Designing a minibinder against a bacterial universal stress protein

Target, a bacterial universal stress protein: MFKKILVPVDGSALSHAAGELAADLARQHGAQIIGVYVIDPFPYIGIGEASAVGLQAYLAEAKAAADQALSDLKAVCEARGVPFAGDTIERNVTYEGILETAQAEGCDLIVMGSHGRKGMQALILGSVAQKVLTHAKVPVLVVKPRT

Starting minibinder: MLIVREFLDEDGEVEIVTLDFPEEGVLFQYDAKTKAGRRAGRIMLREFAGENPNVKVTIEQDGNIITITFTPIN

Structure prediction before any mutation:
Amino acid sequence: MFKKILVPVDGSALSHAAGELAADLARQHGAQIIGVYVIDPFPYIGIGEASAVGLQAYLAEAKAAADQALSDLKAVCEARGVPFAGDTIERNVTYEGILETAQAEGCDLIVMGSHGRKGMQALILGSVAQKVLTHAKVPVLVVKPRT
Amino acid sequence: MLIVREFLDEDGEVEIVTLDFPEEGVLFQYDAKTKAGRRAGRIMLREFAGENPNVKVTIEQDGNIITITFTPIN
């Protein structure tokens, strides 16, 4: 049934669990996994020359984190014989980047964690997951933390 | 919780695939207005609940949006 499954990743344990579940489903349905890491390119604009140096360091670390997260998802897919394509994109609003990637790649399912790297355990869903669920044009599968 | 499925591989041999259902549970949301969404909902019910008595299924509806929550029962 599913052909292309989008998996947003951010290096968190929960996004990794979402990736494993997605890869198992993709194997069952003969689907491809599209991994996406969204970088906010301008998180602290307006602090002068120190901001320019800080921005460059931030972007370098964000790129390294994206490469690691996507590499981890790739390994999960390869272990299961699932085709994988990774994409790093820049958007200042994370859920918009996720949804834009799903549309651009023709994904028919999004599989994601309920929370990201700084998830608040008191919340049922993180802000990104809530926004994806509200605005997605395709079905969404969310992996939740223990209740 | 492990869910065991049997499939035929490319050579016609039986392949046993194990789904590692997360202990955290899963939430699935789709638009019931579309045939693709309704079919996806049926598939998820089969995949995560099926005949497994150790999964609690909760279904909520808000307009056309269906939310299915699958929670492991310890």

All structures and binding outcomes described here are computed predictions, not measurements.

1. The first candidate puts aspartate in place of Glu23 in a binder loop and isoleucine in place of Glu47 in helix 1, and is predicted to improve binding. Asp23 keeps the salt bridge to target Arg146. Glu47 only grazes target Gln28 and His29, whereas Ile47 rests against target Leu25. This hydrophobic contact is a plausible source of the gain, although the swaps are not tested separately. The candidate becomes the parent, the best design so far, on which further swaps are made.

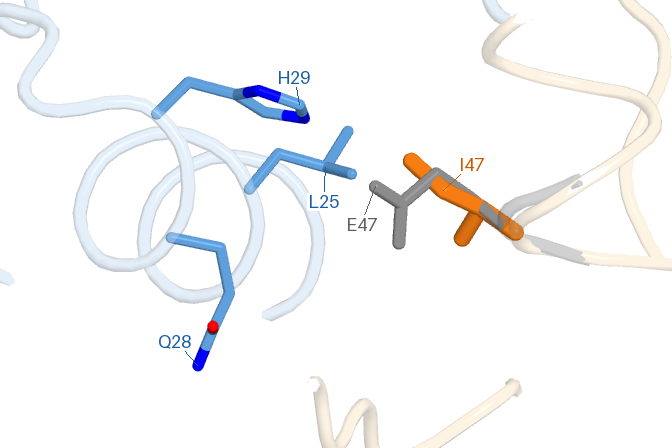
Isoleucine (orange) in place of binder Glu47 (gray), with target Leu25, Gln28 and His29 in blue. The close-ups each come from a single predicted structure, whose polar contacts are dashed; only those that persist from model to model count as bonds in the text.

2. With histidine in place of Val17 in strand 2, glutamine in place of Glu24 in the loop and glutamate in place of Ala36 in helix 1, the binder ranks better than the parent. His17 meets target Gln28 as the valine does, and position 36 has no lasting target contact either way. Residue 24 shifts from target Lys144 and Pro145 to Val143 and Arg146, while binder Pro22 leaves target Val143. These changes single out no one swap, and all three are carried forward.

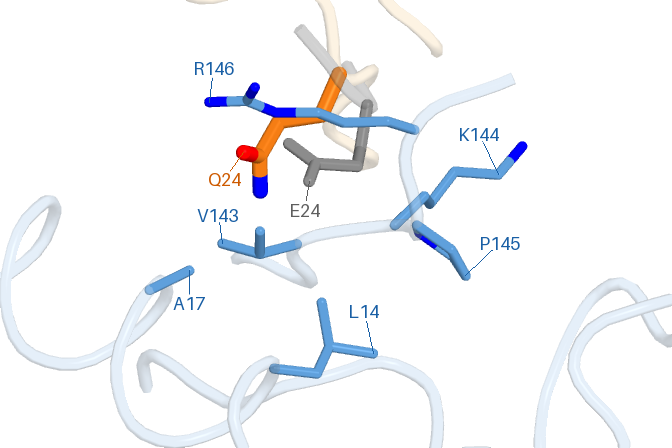
Glutamine in place of binder Glu24, with target residues including Val143, Lys144, Pro145 and Arg146.

3. Threonine in place of His17, together with arginine in place of Phe48 in helix 1, is predicted to be severely damaging. Thr17 still touches target Gln28, but Arg48 loses the ring's contacts with target Leu21 and Leu141. Binder Leu19 and Phe21 pick up target Leu21, while binder Val26 and Met44 part from target Val143 and Phe2, respectively. The likelier cause is a charged side chain where an aromatic one covers hydrophobic surface. Neither swap is kept.

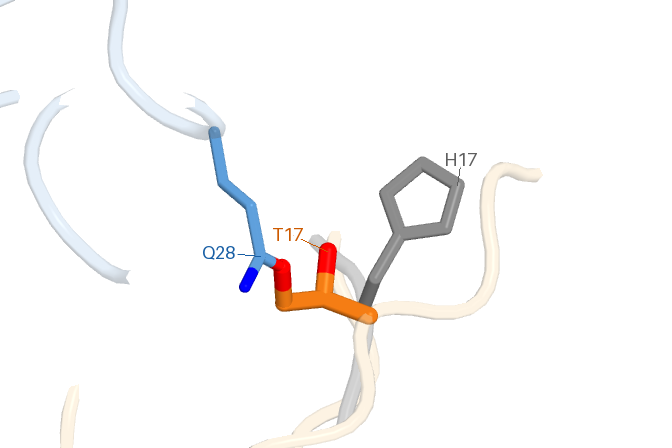
Threonine in place of binder His17, with target Gln28.

4. This candidate has methionine in place of Ile16 and histidine in place of Leu19, both in strand 2, and serine in place of Val26 in strand 3. It ranks far worse and is dropped. Its placement on the target is too uncertain for new contacts to be read. In the parent, Ile16 has no steady partner, Leu19 brushes target Leu21, and Val26 lies against target Leu141 and Val143. Polar groups at 19 and 26 may suit this nonpolar patch poorly.

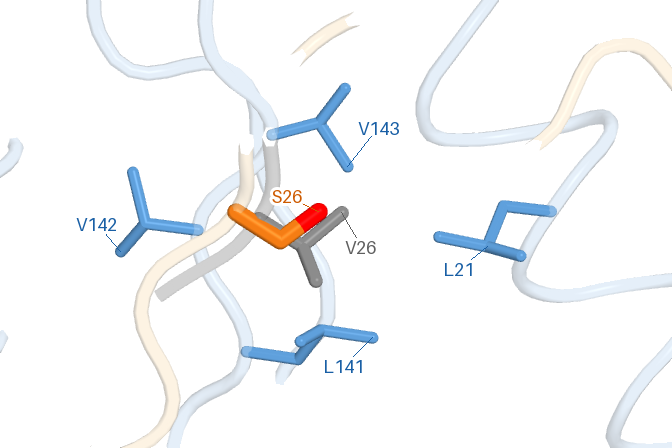
Serine in place of binder Val26, with target Leu21, Leu141, Val142 and Val143.

5. Arginine in place of Ile68, in strand 5, is predicted to improve binding greatly. Neither residue has a steady contact with the target, so the effect appears indirect. Elsewhere, binder Asp20 gains a salt bridge to target Lys144, Pro22 a backbone hydrogen bond with target Thr147, and Leu27 a contact with target Leu125. Binder Gln24 releases target Val143 and Arg146, and binder Val26 eases away from target Leu141. The new polar links may secure the target's C-terminal tail, but the contacts do not explain how Arg68 brings them about. This candidate becomes the parent.

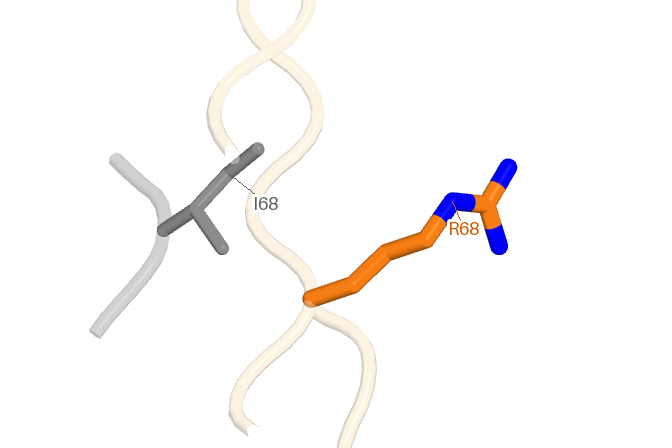
Arginine in place of binder Ile68, with the old binder laid onto the new pose and no target residue near enough to draw.

6. A candidate with tyrosine in place of Asp20, in strand 2, comes out behind in the prediction. Tyr20 lies against target Lys144 but cannot form the aspartate's salt bridge. Binder Leu27 exchanges target Leu125 for Leu133 and Val142, and binder Ile43 loses target Phe2. An added hydrogen bond from the binder's Pro22 backbone to target Thr147 apparently does not compensate. The result suggests that the charge pair matters, and Asp20 stays.

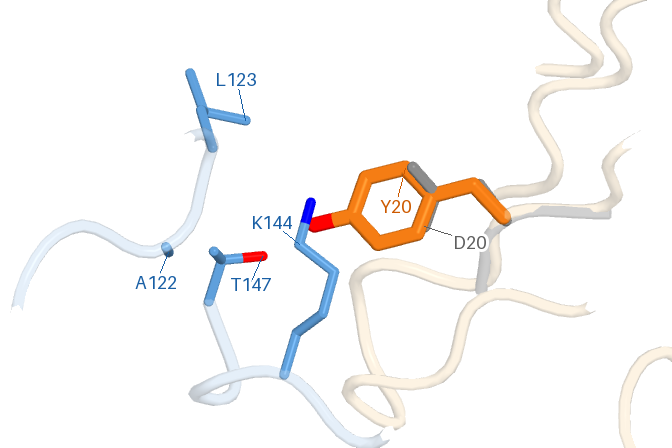
Tyrosine in place of binder Asp20, with target Ala122, Leu123, Lys144 and Thr147.

7. Phenylalanine in place of Val26 and tryptophan in place of Arg39, in helix 1, are together predicted to impair binding sharply. Both rings touch the target more than the residues they replace: Phe26 reaches target Leu21 and Val143, and Trp39 meets target Met1. Binder Asp23 also regains its salt bridge to target Arg146. However, the links to target Lys144, Thr147 and Leu125 gained in candidate 5 all disappear. The added bulk may push the binder out of that arrangement, and the parent is retained.

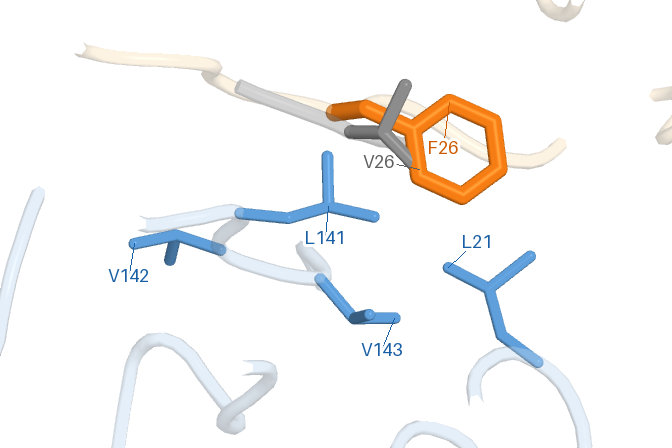
Phenylalanine in place of binder Val26, with target Leu21, Leu141, Val142 and Val143.

8. With tryptophan in place of Gly25 in strand 3, the candidate ranks far worse. Trp25 preserves the backbone hydrogen bond with target Lys144 and adds packing against that residue and target Thr147. Binder Asp23 and Gln24 gain contacts, but the same links made by binder Asp20, Pro22 and Leu27 are lost again. Glycine, which is kept, probably leaves the room that the target's tail needs to lie close.

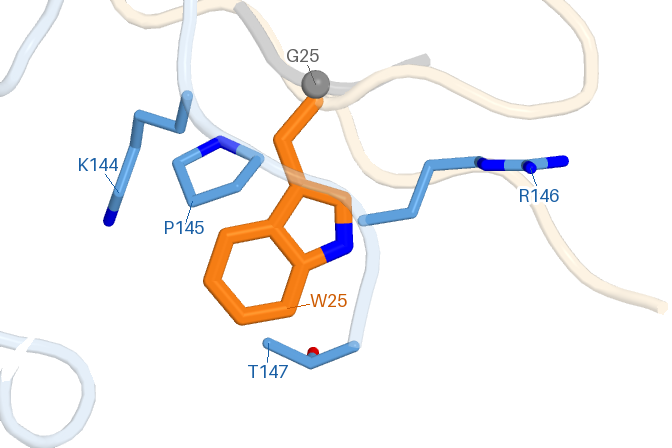
Tryptophan in place of binder Gly25, with target Lys144, Pro145, Arg146 and Thr147.

9. Glutamate in place of Asp23, a return to the starting loop residue, is predicted to be tolerated, ranking about level with the parent. Either acid only skims target Arg146 and Thr147, which may be why side-chain length matters little. Binder Leu27 loses target Leu125 at no evident cost. The swap is not adopted.

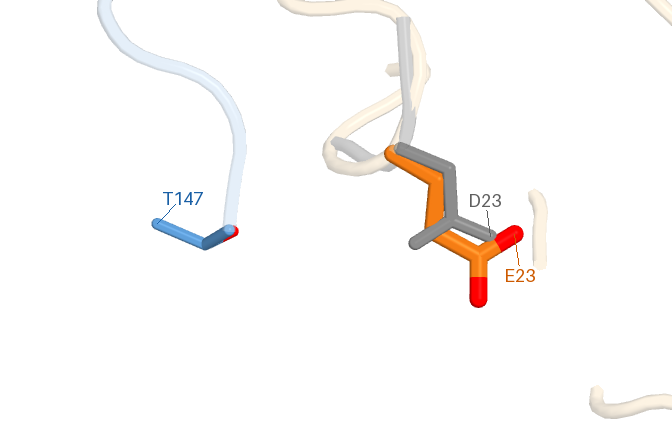
Glutamate in place of binder Asp23, with target Thr147.

10. The next candidate combines phenylalanine in place of Leu27 and tryptophan in place of Phe28, in strand 3, with asparagine in place of Ile43 in helix 1. It falls far behind in the prediction, with no reliable binding geometry. In the parent, Leu27 pairs its backbone with target Val142, Phe28 sits against target Pro139, Val140 and Leu141, and Ile43 touches target Phe2. Larger rings could crowd the paired strands, and asparagine could weaken the hydrophobic packing, but these effects cannot be separated. All three swaps are discarded.

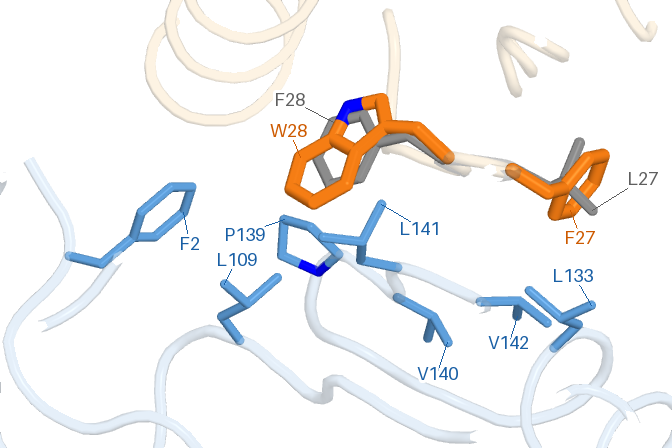
Phenylalanine in place of binder Leu27 and tryptophan in place of Phe28, with target residues including Phe2, Leu133 and Pro139 to Val142.

11. Asparagine in place of Asp23 and histidine in place of Arg39 leave the ranking essentially unchanged. Asn23 turns a glancing contact into a hydrogen bond to the backbone of target Thr147, while His39, like the arginine, scarcely reaches target Met1. Binder Leu27 again loses target Leu125. Neither swapped position seems to need its charge, and the parent stands.

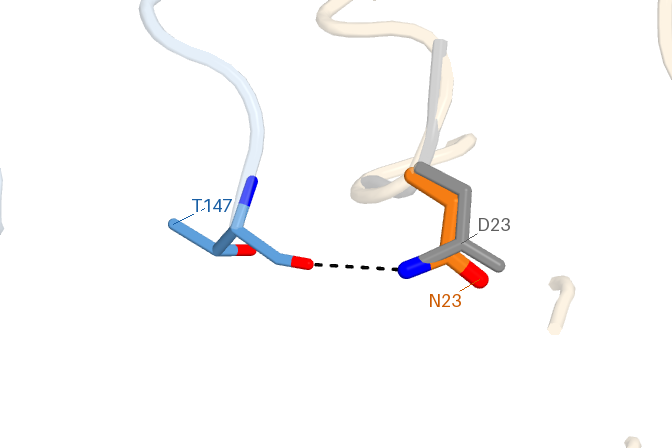
Asparagine in place of binder Asp23, with target Thr147.

12. Leucine in place of Ala40, in helix 1, is predicted to impair binding. Both residues contact target Phe2 and Pro139, so the larger one finds no new partner. Meanwhile binder Ile43 loses target Phe2 and binder Met44 loses target Leu141. Leucine probably props the helix away from a surface that alanine lets it approach, and Ala40 is retained.

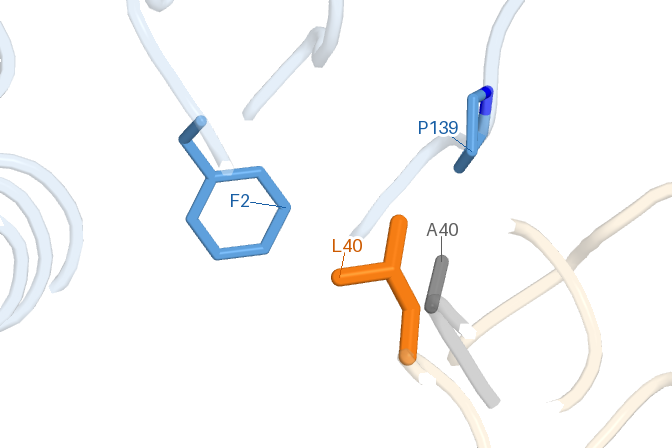
Leucine in place of binder Ala40, with target Phe2 and Pro139.

13. Lysine in place of Asp20, tryptophan in place of Gly25 and methionine in place of Gln29, in strand 3, are predicted to be highly damaging as a set. No dependable complex emerges, so any explanation rests on earlier structures. Lys20 would face the like charge of target Lys144, Trp25 already ranks far worse alone, and Met29 cannot reproduce the glutamine's side-chain hydrogen bond to the backbone of target Leu133. None is carried forward.

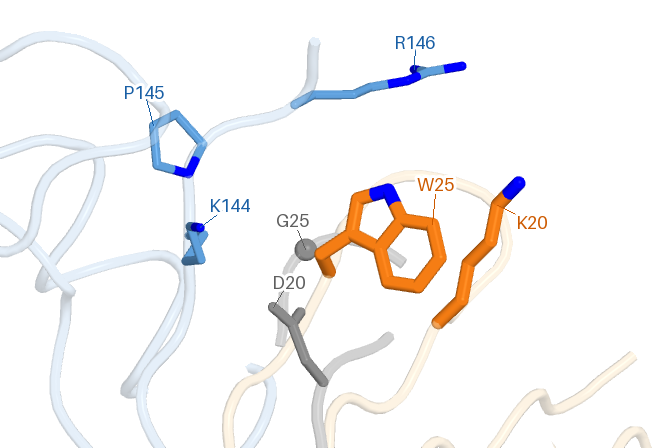
Tryptophan in place of binder Gly25 and lysine in place of Asp20, with target Lys144, Pro145 and Arg146.

14. Valine in place of His17 restores the starting residue in strand 2 and comes out ahead in the prediction. Neither residue now holds a steady target contact, and the only other change is that binder Tyr30 leaves target Pro139, so the contacts do not explain the gain. Valine's general preference for β-strands may contribute. This candidate is the new parent.

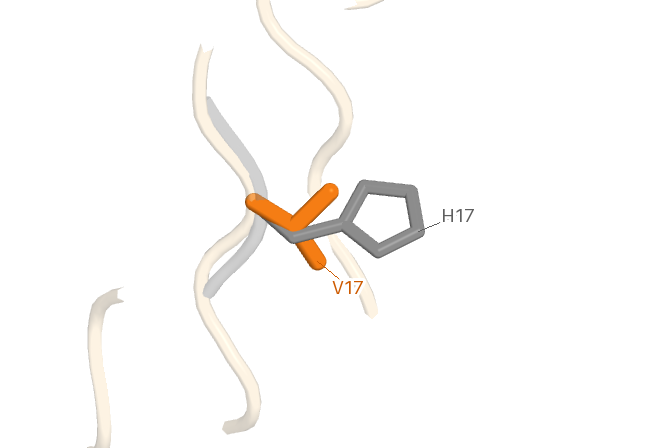
Valine in place of binder His17, with no target residue near enough to draw.

15. With isoleucine in place of Gln29, the candidate ranks worse. Ile29 keeps the backbone pairing with target Val140 and still touches target Leu133, but the hydrogen bond to that leucine's backbone is gone. Although binder Phe48 gains a contact with target Leu141, the lost amide seems to count for more. Gln29 stays.

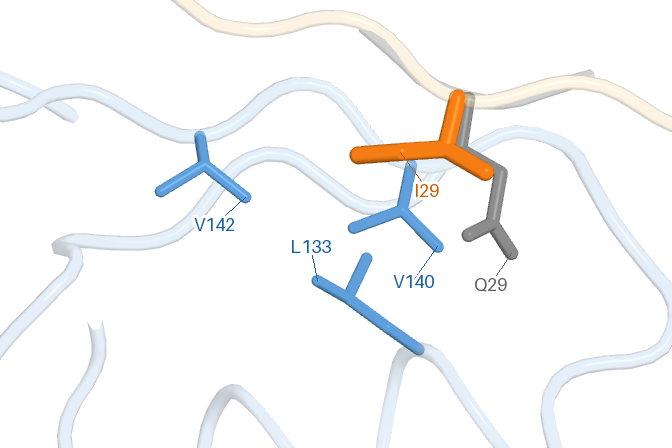
Isoleucine in place of binder Gln29, with target Leu133, Val140 and Val142.

16. Tyrosine in place of Phe7 in strand 1, glutamate in place of Asp23 and leucine in place of Ile43 give a candidate that ranks about the same as the parent. Position 7 has no stable target contact, and position 23 remains marginal. Leu43 settles against target Phe2 and His29, which the isoleucine only brushes, and binder Leu27 moves from target Leu125 to Leu133 and Val142. These conservative swaps add packing without a predicted advantage and are not kept.

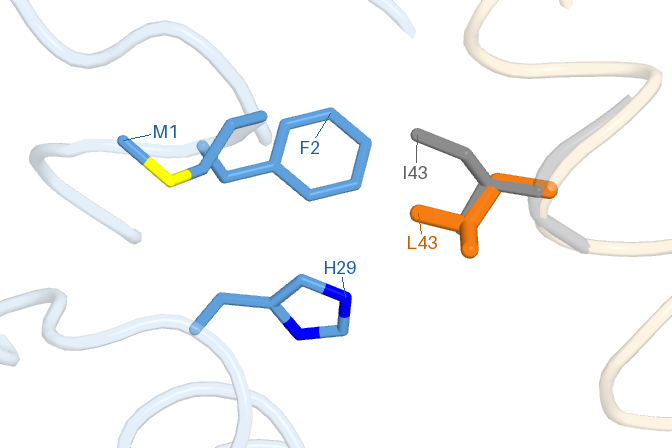
Leucine in place of binder Ile43, with target Met1, Phe2 and His29.

17. Alanine in place of Ile73, in the binder's C-terminal loop, is predicted to make no appreciable difference. This fits a position where neither side chain steadily engages the target, and the parent is unchanged.

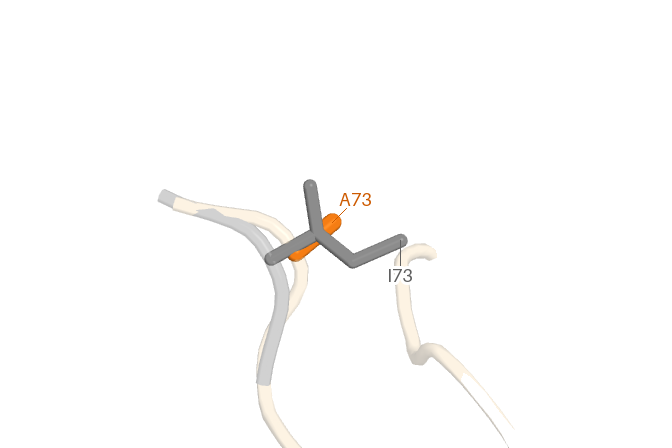
Alanine in place of binder Ile73, with no target residue close enough to show.

The best design is candidate 14, which ranks far better than the start and has a confidently predicted interface. It differs from the starting binder by Asp23, Gln24, Glu36, Ile47 and Arg68.

Final minibinder: MLIVREFLDEDGEVEIVTLDFPDQGVLFQYDAKTKEGRRAGRIMLRIFAGENPNVKVTIEQDGNIITRTFTPIN

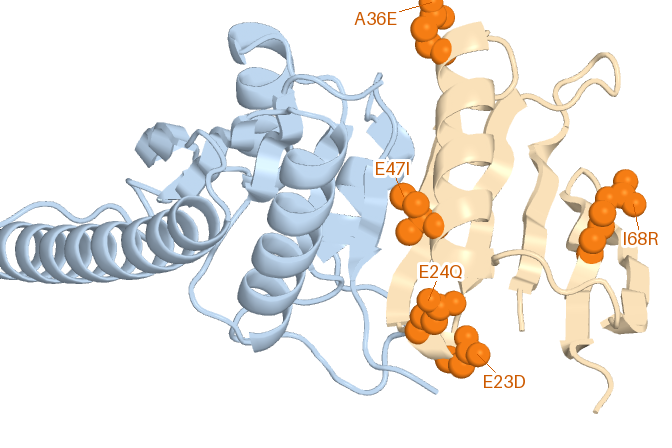
The whole final complex, with the target in pale blue, the binder in pale orange and the side chains that differ from the start as orange spheres.

Against this target, the predictions favor a binder strand that pairs with the target's C-terminal segment, through backbone hydrogen bonds from binder Gly25, Leu27 and Gln29 to target Lys144, Val142 and Val140. They prefer glycine to a bulky ring at binder position 25, and a glutamine at 29 whose amide reaches the backbone of target Leu133. The target's tail is best held by an acid at binder position 20, opposite target Lys144, and by the backbone of binder Pro22, opposite target Thr147. Binder Arg68 and Val17 are also favored, although neither steadily touches the target in the final complex.

Beside the paired strands, the predictions favor closely fitting hydrophobic residues. Binder Phe28, a small Ala40, Met44 and an aromatic Phe48 cover the patch formed by target Phe2, Leu21, Pro139 and Leu141. Added bulk at binder positions 25 and 40 is disfavored, as is losing the acid at 20 or the amide at 29. Combined swaps argue, less directly, against larger rings at 26 to 28 and against polar or charged residues facing the hydrophobic patch. Binder positions 7, 23 and 73 accept the swaps tried, and extra contacts alone are a poor guide to predicted binding when they displace existing ones.